The target is a DUF1617 domain-containing protein: MRIMLANQYLQPVAELLTEMPLKASQSRARSKLLTLVTQALARFGEDEYELVAEYAARDDNGAPLLDSDGTFRLANPDQAAEFMTARTRLLESLAEVSGPTYDTHLTDLKTLLDSYDGELSGQTAEAYDVLYDAIEAASGKEHQ

The starting binder is a nanobody: EVQLVESGGGLVQAGGSLRLSCVASGITSSGRPAAWYRQPPGNERDWVATINVGRRVYADSVKGRFTVSRDNAKNTLYLQMNSLEPEDTATYYCWDVKDEIWGQGTLVTVSS

Predicted starting complex, target first:
Amino acid sequence: MRIMLANQYLQPVAELLTEMPLKASQSRARSKLLTLVTQALARFGEDEYELVAEYAARDDNGAPLLDSDGTFRLANPDQAAEFMTARTRLLESLAEVSGPTYDTHLTDLKTLLDSYDGELSGQTAEAYDVLYDAIEAASGKEHQ
Amino acid sequence: EVQLVESGGGLVQAGGSLRLSCVASGITSSGRPAAWYRQPPGNERDWVATINVGRRVYADSVKGRFTVSRDNAKNTLYLQMNSLEPEDTATYYCWDVKDEIWGQGTLVTVSS
């Protein structure tokens, strides 16, 4: 299994997947994908940490100094625009959601998404569309 | 070499609470991402929670009942589990993003 999702969609896709009320046969396909998506979310979190560490004021141990809500202060306020540009690039960068799985996993996921009739809000609706398109793109490559 | 050791599992009655710990040996950095997963008997491993810089994200089934946290000085990840239900019965694993390894797991059994 290998699908590509922009980093900004990893959390909304994980939330969408975990909210689905599914039959046992569909639940396996969902849970295996959810593992791969959340592993990519953790890798994106590592990239977020490294970006913050580059710009943040540091504590006495050299770690980024984070407030209790997870926000941070720039070591150099003049770098705010540079940081925001780098963060936007990171959010828009494609993450590889990949790992060992079973032969019909992409087919099962497409069937699951085609049959999903849950209520979708703006962020959840976008996550659904992005996930659907990523699975379609990966399925097209397998037909070659 | 990094090793992950989960602990704190056991038998608890429904409605009870339990705190799991995951200690990482080897070199780690404060504030790095970490995650909890669980595997119910005979079922697939499911995601439970992730802690990244600036965010904590939970599976829908555990929101409001489970809290992930960490103590960077002790290099320890915690999972506080409240209002436990029999459906929470599983082996719980922490997952290390850097080395992509799992711990041995700690068994949680919730009796009715």

The site is mostly helical. The binder's framework meets target T18, E19 and the stretch from R28 to T38, while its CDR loops cover Q39 to Y49 and reach Q11. Numbering is sequential along each chain and follows no antibody scheme. All structures and binding effects here come from computation, and none is an experimental finding. Each mutant is compared with the parent, the best design so far.

Binder V97, in CDR3, rests against target A42 and R43. Can the V97->I mutant out-bind the parent?

Prediction: No, it falls far short. No reliable bound arrangement emerges, so we can only infer that there is little room for an extra methyl group.

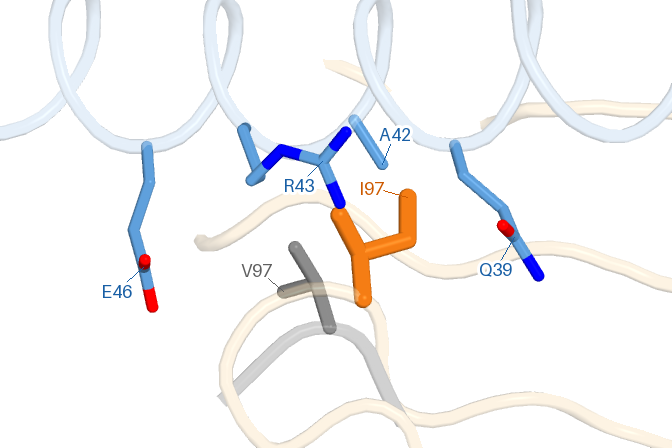
V97->I laid onto the parent's pose near target A42 and R43, with the old side chain gray, the new orange and target residues blue. Dashes in these pictures mark polar contacts in a single prediction; a bond that most other predictions lack is treated as absent in the text.

Binder V53, in CDR2, touches target E48 and Y49. Is V53->I a gain, a loss, or a wash?

Prediction: A gain. Isoleucine keeps both contacts and reaches target V52 and L66, probably burying more nonpolar surface. This mutant becomes the parent.

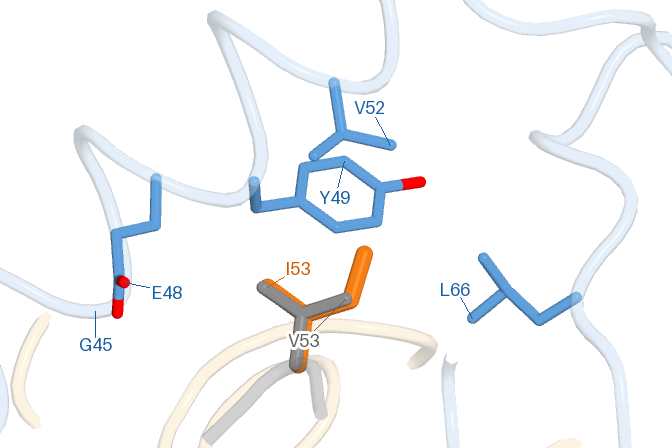
V53->I beside target E48, Y49, V52 and L66.

Binder V57, in CDR2, lies against target Q11. Does V57->L enhance affinity?

Prediction: No, modelled affinity is comparable. Leucine adds target L41 and binder I53 finds target G70, but binder T50 and A59 lose target L41 and T18, respectively. The changes may cancel, and the parent stays.

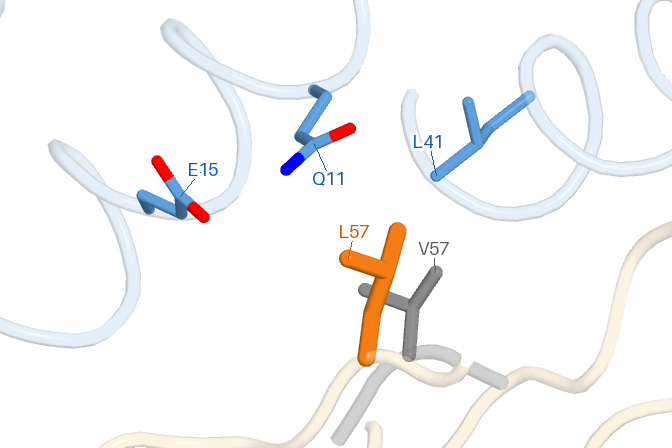
V57->L beside target Q11, E15 and L41.

In CDR1, binder G31 grazes target Y49 and binder P33 covers target A42, G45 and E46. Binder I53 sits against target E48, Y49, V52 and L66. Would G31->L, P33->S and I53->F together be worth keeping?

Prediction: No, computed binding declines sharply. L31 finds no lasting partner, S33 hydrogen-bonds to target E46, and F53 loses target E48 and V52. The ring may fit poorly, but the edits' effects cannot be separated.

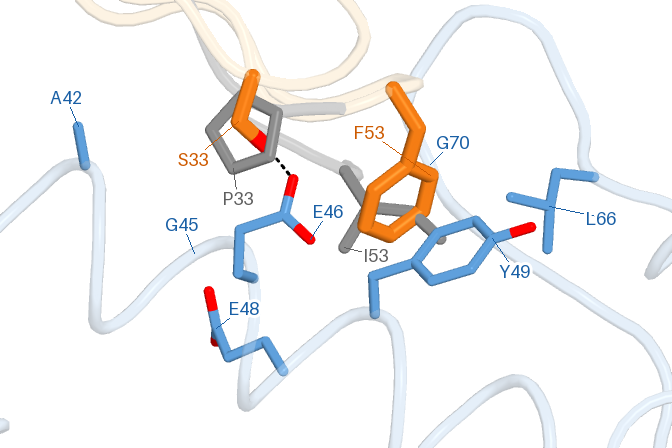
I53->F and P33->S beside target A42, E46, Y49 and L66.

Binder G31 and I53 again start beside target Y49, while binder E100, in CDR3, forms a salt bridge with target R43. Do G31->E, I53->P and E100->D favor or disfavor binding?

Prediction: They are expected to disfavor it strongly. The mutant has no dependable placement. Added negative charge near an acidic helix, a proline-constrained loop and a shorter reach toward target R43 are all possible causes.

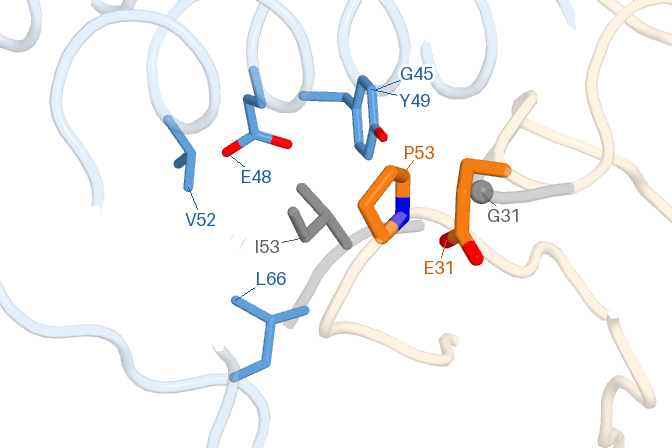
I53->P and G31->E laid onto the parent's pose near target E48, Y49 and V52.

Now take binder I53 alone, against target E48, Y49, V52 and L66. Would the nanobody bind better or worse after I53->M?

Prediction: Much worse, in the model. Methionine loses target L66, binder T50 and N52 let go of target L41, and binder A59 leaves target T18. A flexible, unbranched chain may seat CDR2 less well than isoleucine.

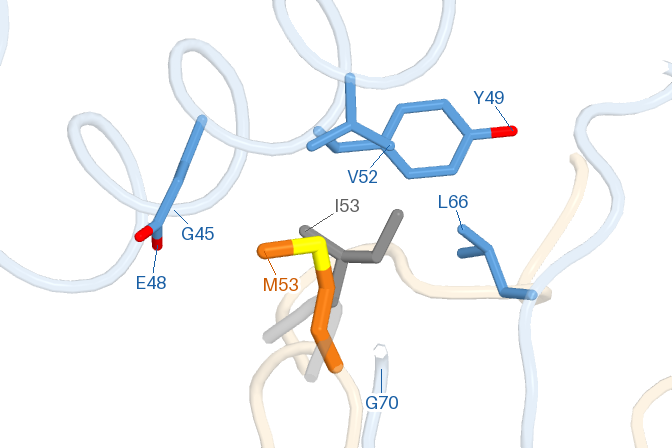
I53->M beside target E48, Y49, V52 and L66.

Binder A59, in CDR2, touches target T18. Can the A59->Y mutant out-bind the parent?

Prediction: No, it falls short. Tyrosine keeps that contact and adds target L34, but binder E44 stops packing against target R28. Perhaps making room for the ring shifts the framework.

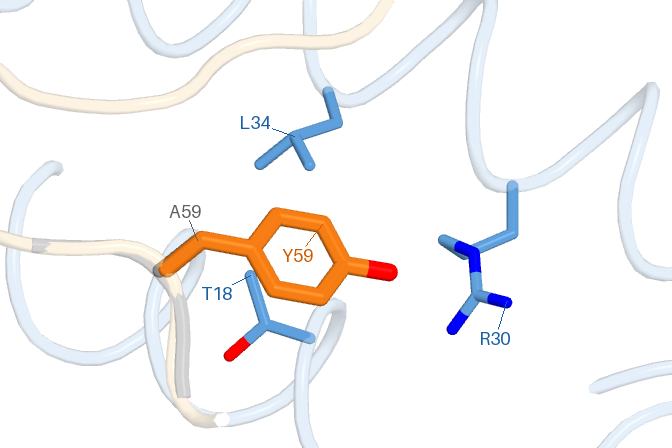
A59->Y beside target T18, R30 and L34.

Binder N52, in CDR2, lies over target G45 and hydrogen-bonds to the backbone of target L41; binder G31 and I53 neighbor target Y49. Are G31->S, N52->S and I53->V together a gain, a loss, or a wash?

Prediction: A wash, so the parent stays. S31 settles against target Y49, S52 loses the hydrogen bond, and V53 trades target V52 and L66 for G70. Since valine alone trails isoleucine, the other edits may compensate.

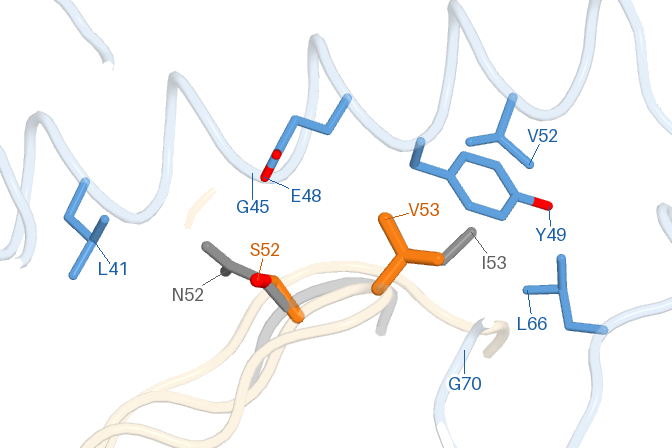
I53->V and N52->S beside target L41, G45, E48 and Y49.

Consider binder N52 by itself, with its hydrogen bond to target L41. Does N52->T enhance affinity?

Prediction: No, expected affinity is comparable, and the edit is dropped. Threonine stays over target G45 without the bond, while binder R55 and V57 pick up target F44 and E15, respectively. That bond appears replaceable.

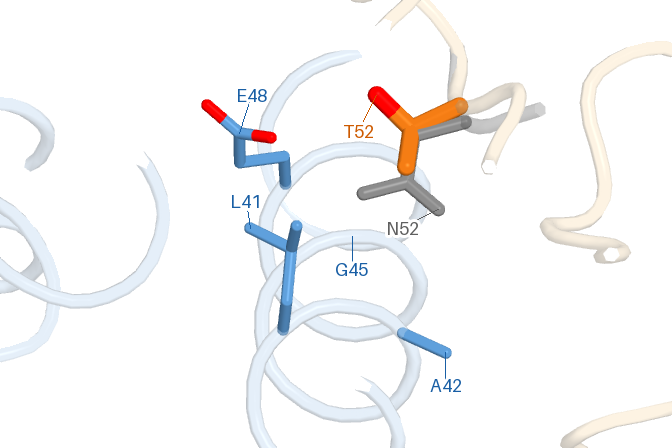
N52->T beside target L41, A42, G45 and E48.

Binder R32, in CDR1, brushes target E46. In CDR2, binder T50 touches target L41, and binder R55 pairs with target E48, close to the target's like-charged R87. Would R32->Q, T50->S and R55->Y be worth adopting?

Prediction: No, modelled binding declines steeply, and no trustworthy pose is found. Losing the salt bridge to target E48 is a plausible cause, though this mutant does not isolate it.

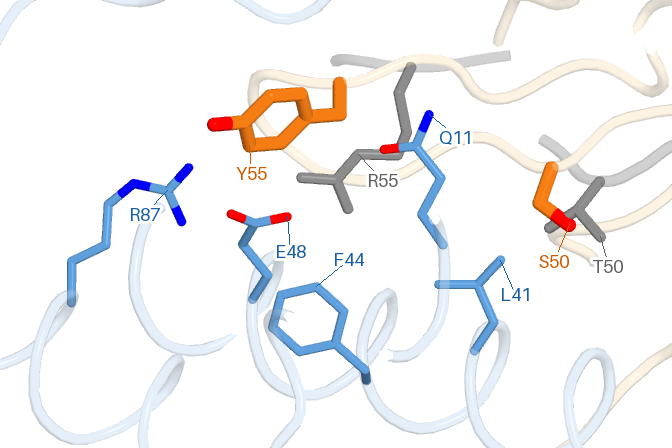
R55->Y and T50->S beside target Q11, L41, E48 and R87.

Binder T50 meets the helix at target L41. Does T50->F favor or disfavor binding?

Prediction: It heavily disfavors computed binding. The binder cannot be placed with confidence, perhaps because a phenyl ring is too large for the space threonine occupies.

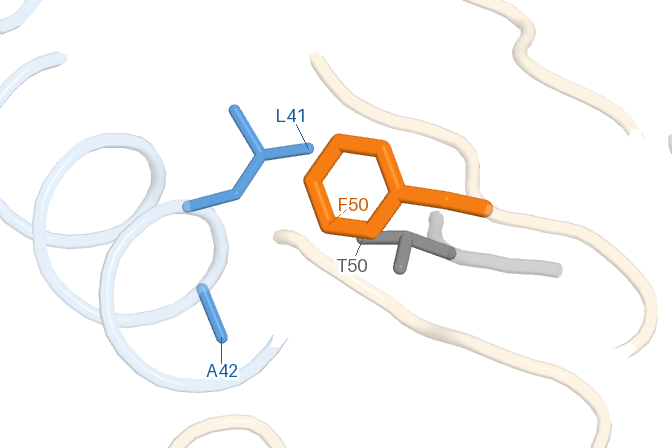
T50->F beside target L41 and A42.

Binder G31 skims target Y49, binder P33 covers target A42, G45 and E46, and binder V97 meets target A42 and R43. Would binding be better or worse after G31->P, P33->F and V97->I?

Prediction: Far worse, apparently. P31 leans on target Y49 and I97 keeps valine's partners, but F33 makes no stable contact. V97->I is costly alone, so it may explain much of this.

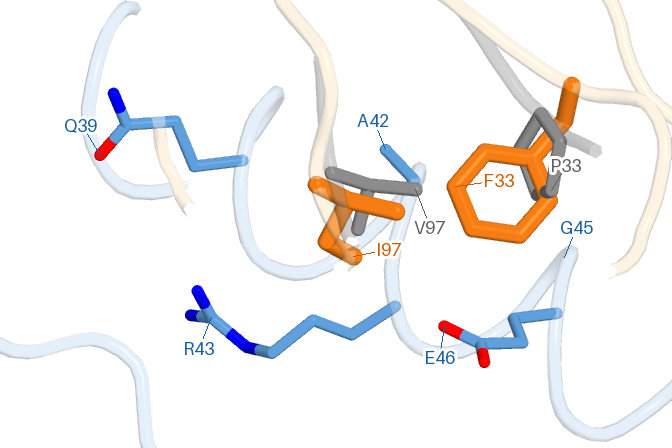
V97->I and P33->F beside target A42, R43, G45 and E46.

Binder T50 touches target L41, binder A59 target T18, and binder V97 target A42 and R43. Can a mutant with T50->I, A59->I and V97->F out-bind the parent?

Prediction: No, it falls well short. I50 adds target T38, I59 hardly reaches target T18, and F97 loses target R43. CDR2 gains contacts, but binder Y37 loses target T35 and T38, suggesting that the combined bulk tips the framework away.

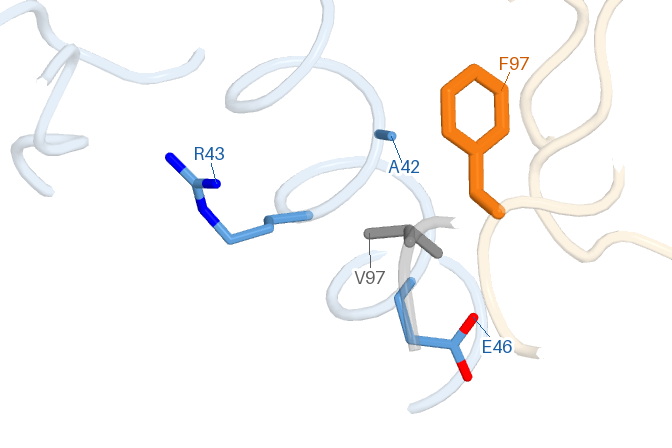
V97->F beside target A42, R43 and E46.

Binder G31 grazes target Y49, binder N52 bonds to target L41, and binder R55 pairs with target E48. Do G31->N, N52->V and R55->D give a gain, a loss, or a wash?

Prediction: A large loss. N31 reaches target Y49 and L66, but V52 lacks the hydrogen bond and D55 only brushes target Q11. Other mutants tolerate losing that bond, so reversing the charge beside target E48 is the likelier cause.

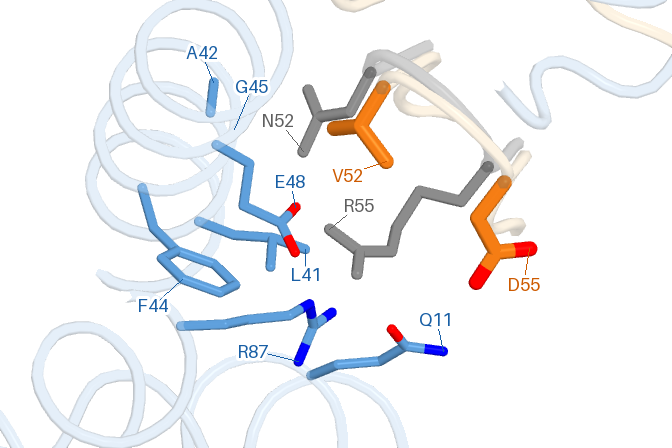
N52->V and R55->D beside target Q11, L41, G45 and E48.

Binder T28, in CDR1, has no lasting target contact. Binder P33 covers target A42, G45 and E46, and binder V97 meets target A42 and R43. Do T28->G, P33->S and V97->A enhance affinity?

Prediction: Yes, computed affinity is enhanced, and this mutant becomes the parent. G28 remains out of contact, and A97 keeps valine's partners. S33 hydrogen-bonds to the backbone of target A42 and E46 and to the E46 side chain, while binder R32 gains hydrogen bonds to target E46 and Y49. Serine offers a hydroxyl and a backbone NH that proline lacks, and alanine may let the helix sit closer. Yet P33->S also appears in an earlier losing mutant, so credit belongs to the combination.

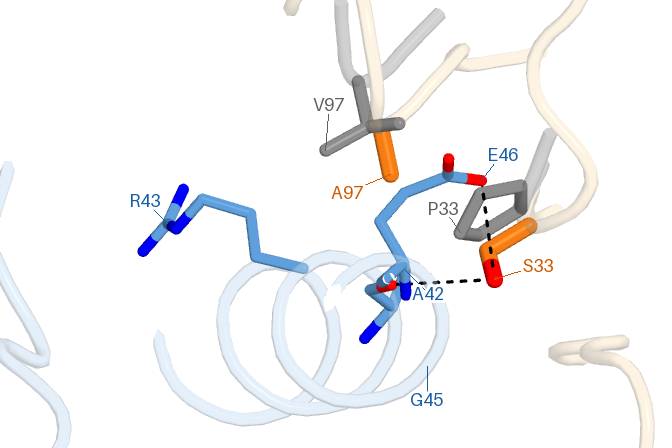
P33->S and V97->A beside target A42, R43, G45 and E46.

Binder R32 now bonds through its backbone to target E46, and both touches and hydrogen-bonds to target Y49. Would R32->N be worth keeping?

Prediction: Not especially; modelled binding barely changes, and the parent stays. Asparagine loses the hydrogen bond to target Y49 but keeps the packing and the backbone bond, which may matter more than arginine's charge.

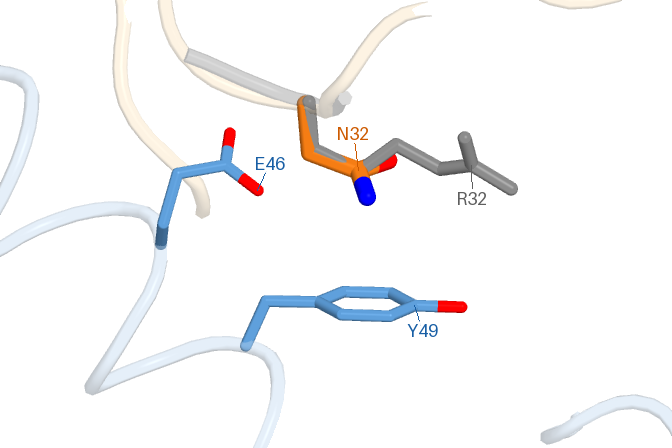
R32->N beside target E46 and Y49.

Binder S33 nestles against target G45 and hydrogen-bonds to target A42 and E46. Does S33->T favor or disfavor binding?

Prediction: It strongly disfavors modelled binding. Threonine still bonds to target E46 but loses target G45 and the bond to target A42. Binder R32 swaps its hydrogen bonds for salt bridges to target E46 and E50. The added methyl probably disturbs a close fit.

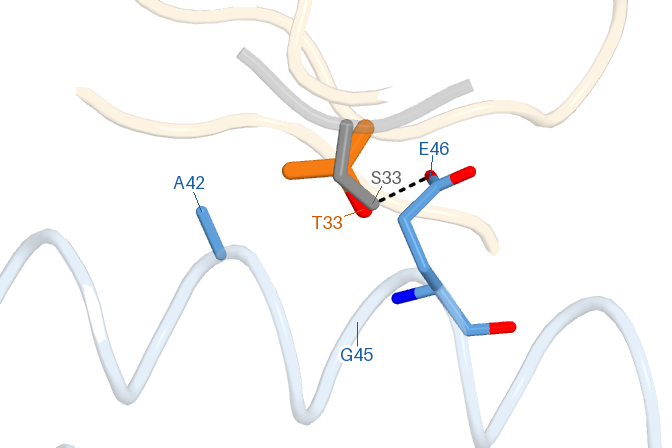
S33->T beside target A42, G45 and E46.

The best design carries T28->G, P33->S, V53->I and V97->A, and is predicted to bind far better than the start, with a confidently modelled interface: EVQLVESGGGLVQAGGSLRLSCVASGIGSSGRSAAWYRQPPGNERDWVATINIGRRVYADSVKGRFTVSRDNAKNTLYLQMNSLEPEDTATYYCWDAKDEIWGQGTLVTVSS

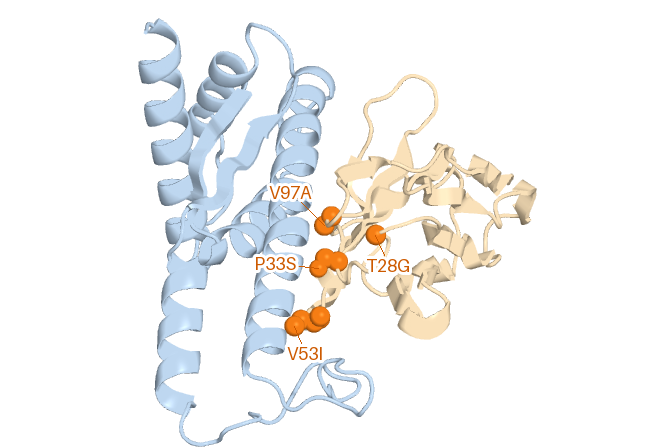
The final complex, with the target pale blue, the binder pale orange and side chains that differ from the start as orange spheres.

So what does this target want? The predictions favor small residues facing target A42 to E46, with serine at binder 33 and alanine at 97 taken together. At binder 53 they favor a branched hydrophobic side chain, isoleucine, against target Y49 and V52. They also appear to favor arginine at binder 55 opposite target E48, although it is only ever changed alongside other residues. Binder 32, 52 and 57 tolerate the single edits tried.

The rest of the modelled interface is retained from the starting sequence, with no edit to test each part alone. Binder Y37, W47 and W95 lay aromatic rings along target L34 to A42, binder E44 pairs with target R28 and K32, and binder E100 pairs with target R43.

The predictions argue against added bulk at binder 33, 50, 59 and 97, and against methionine at 53. Around target A42, even one extra methyl group can carry a large predicted cost.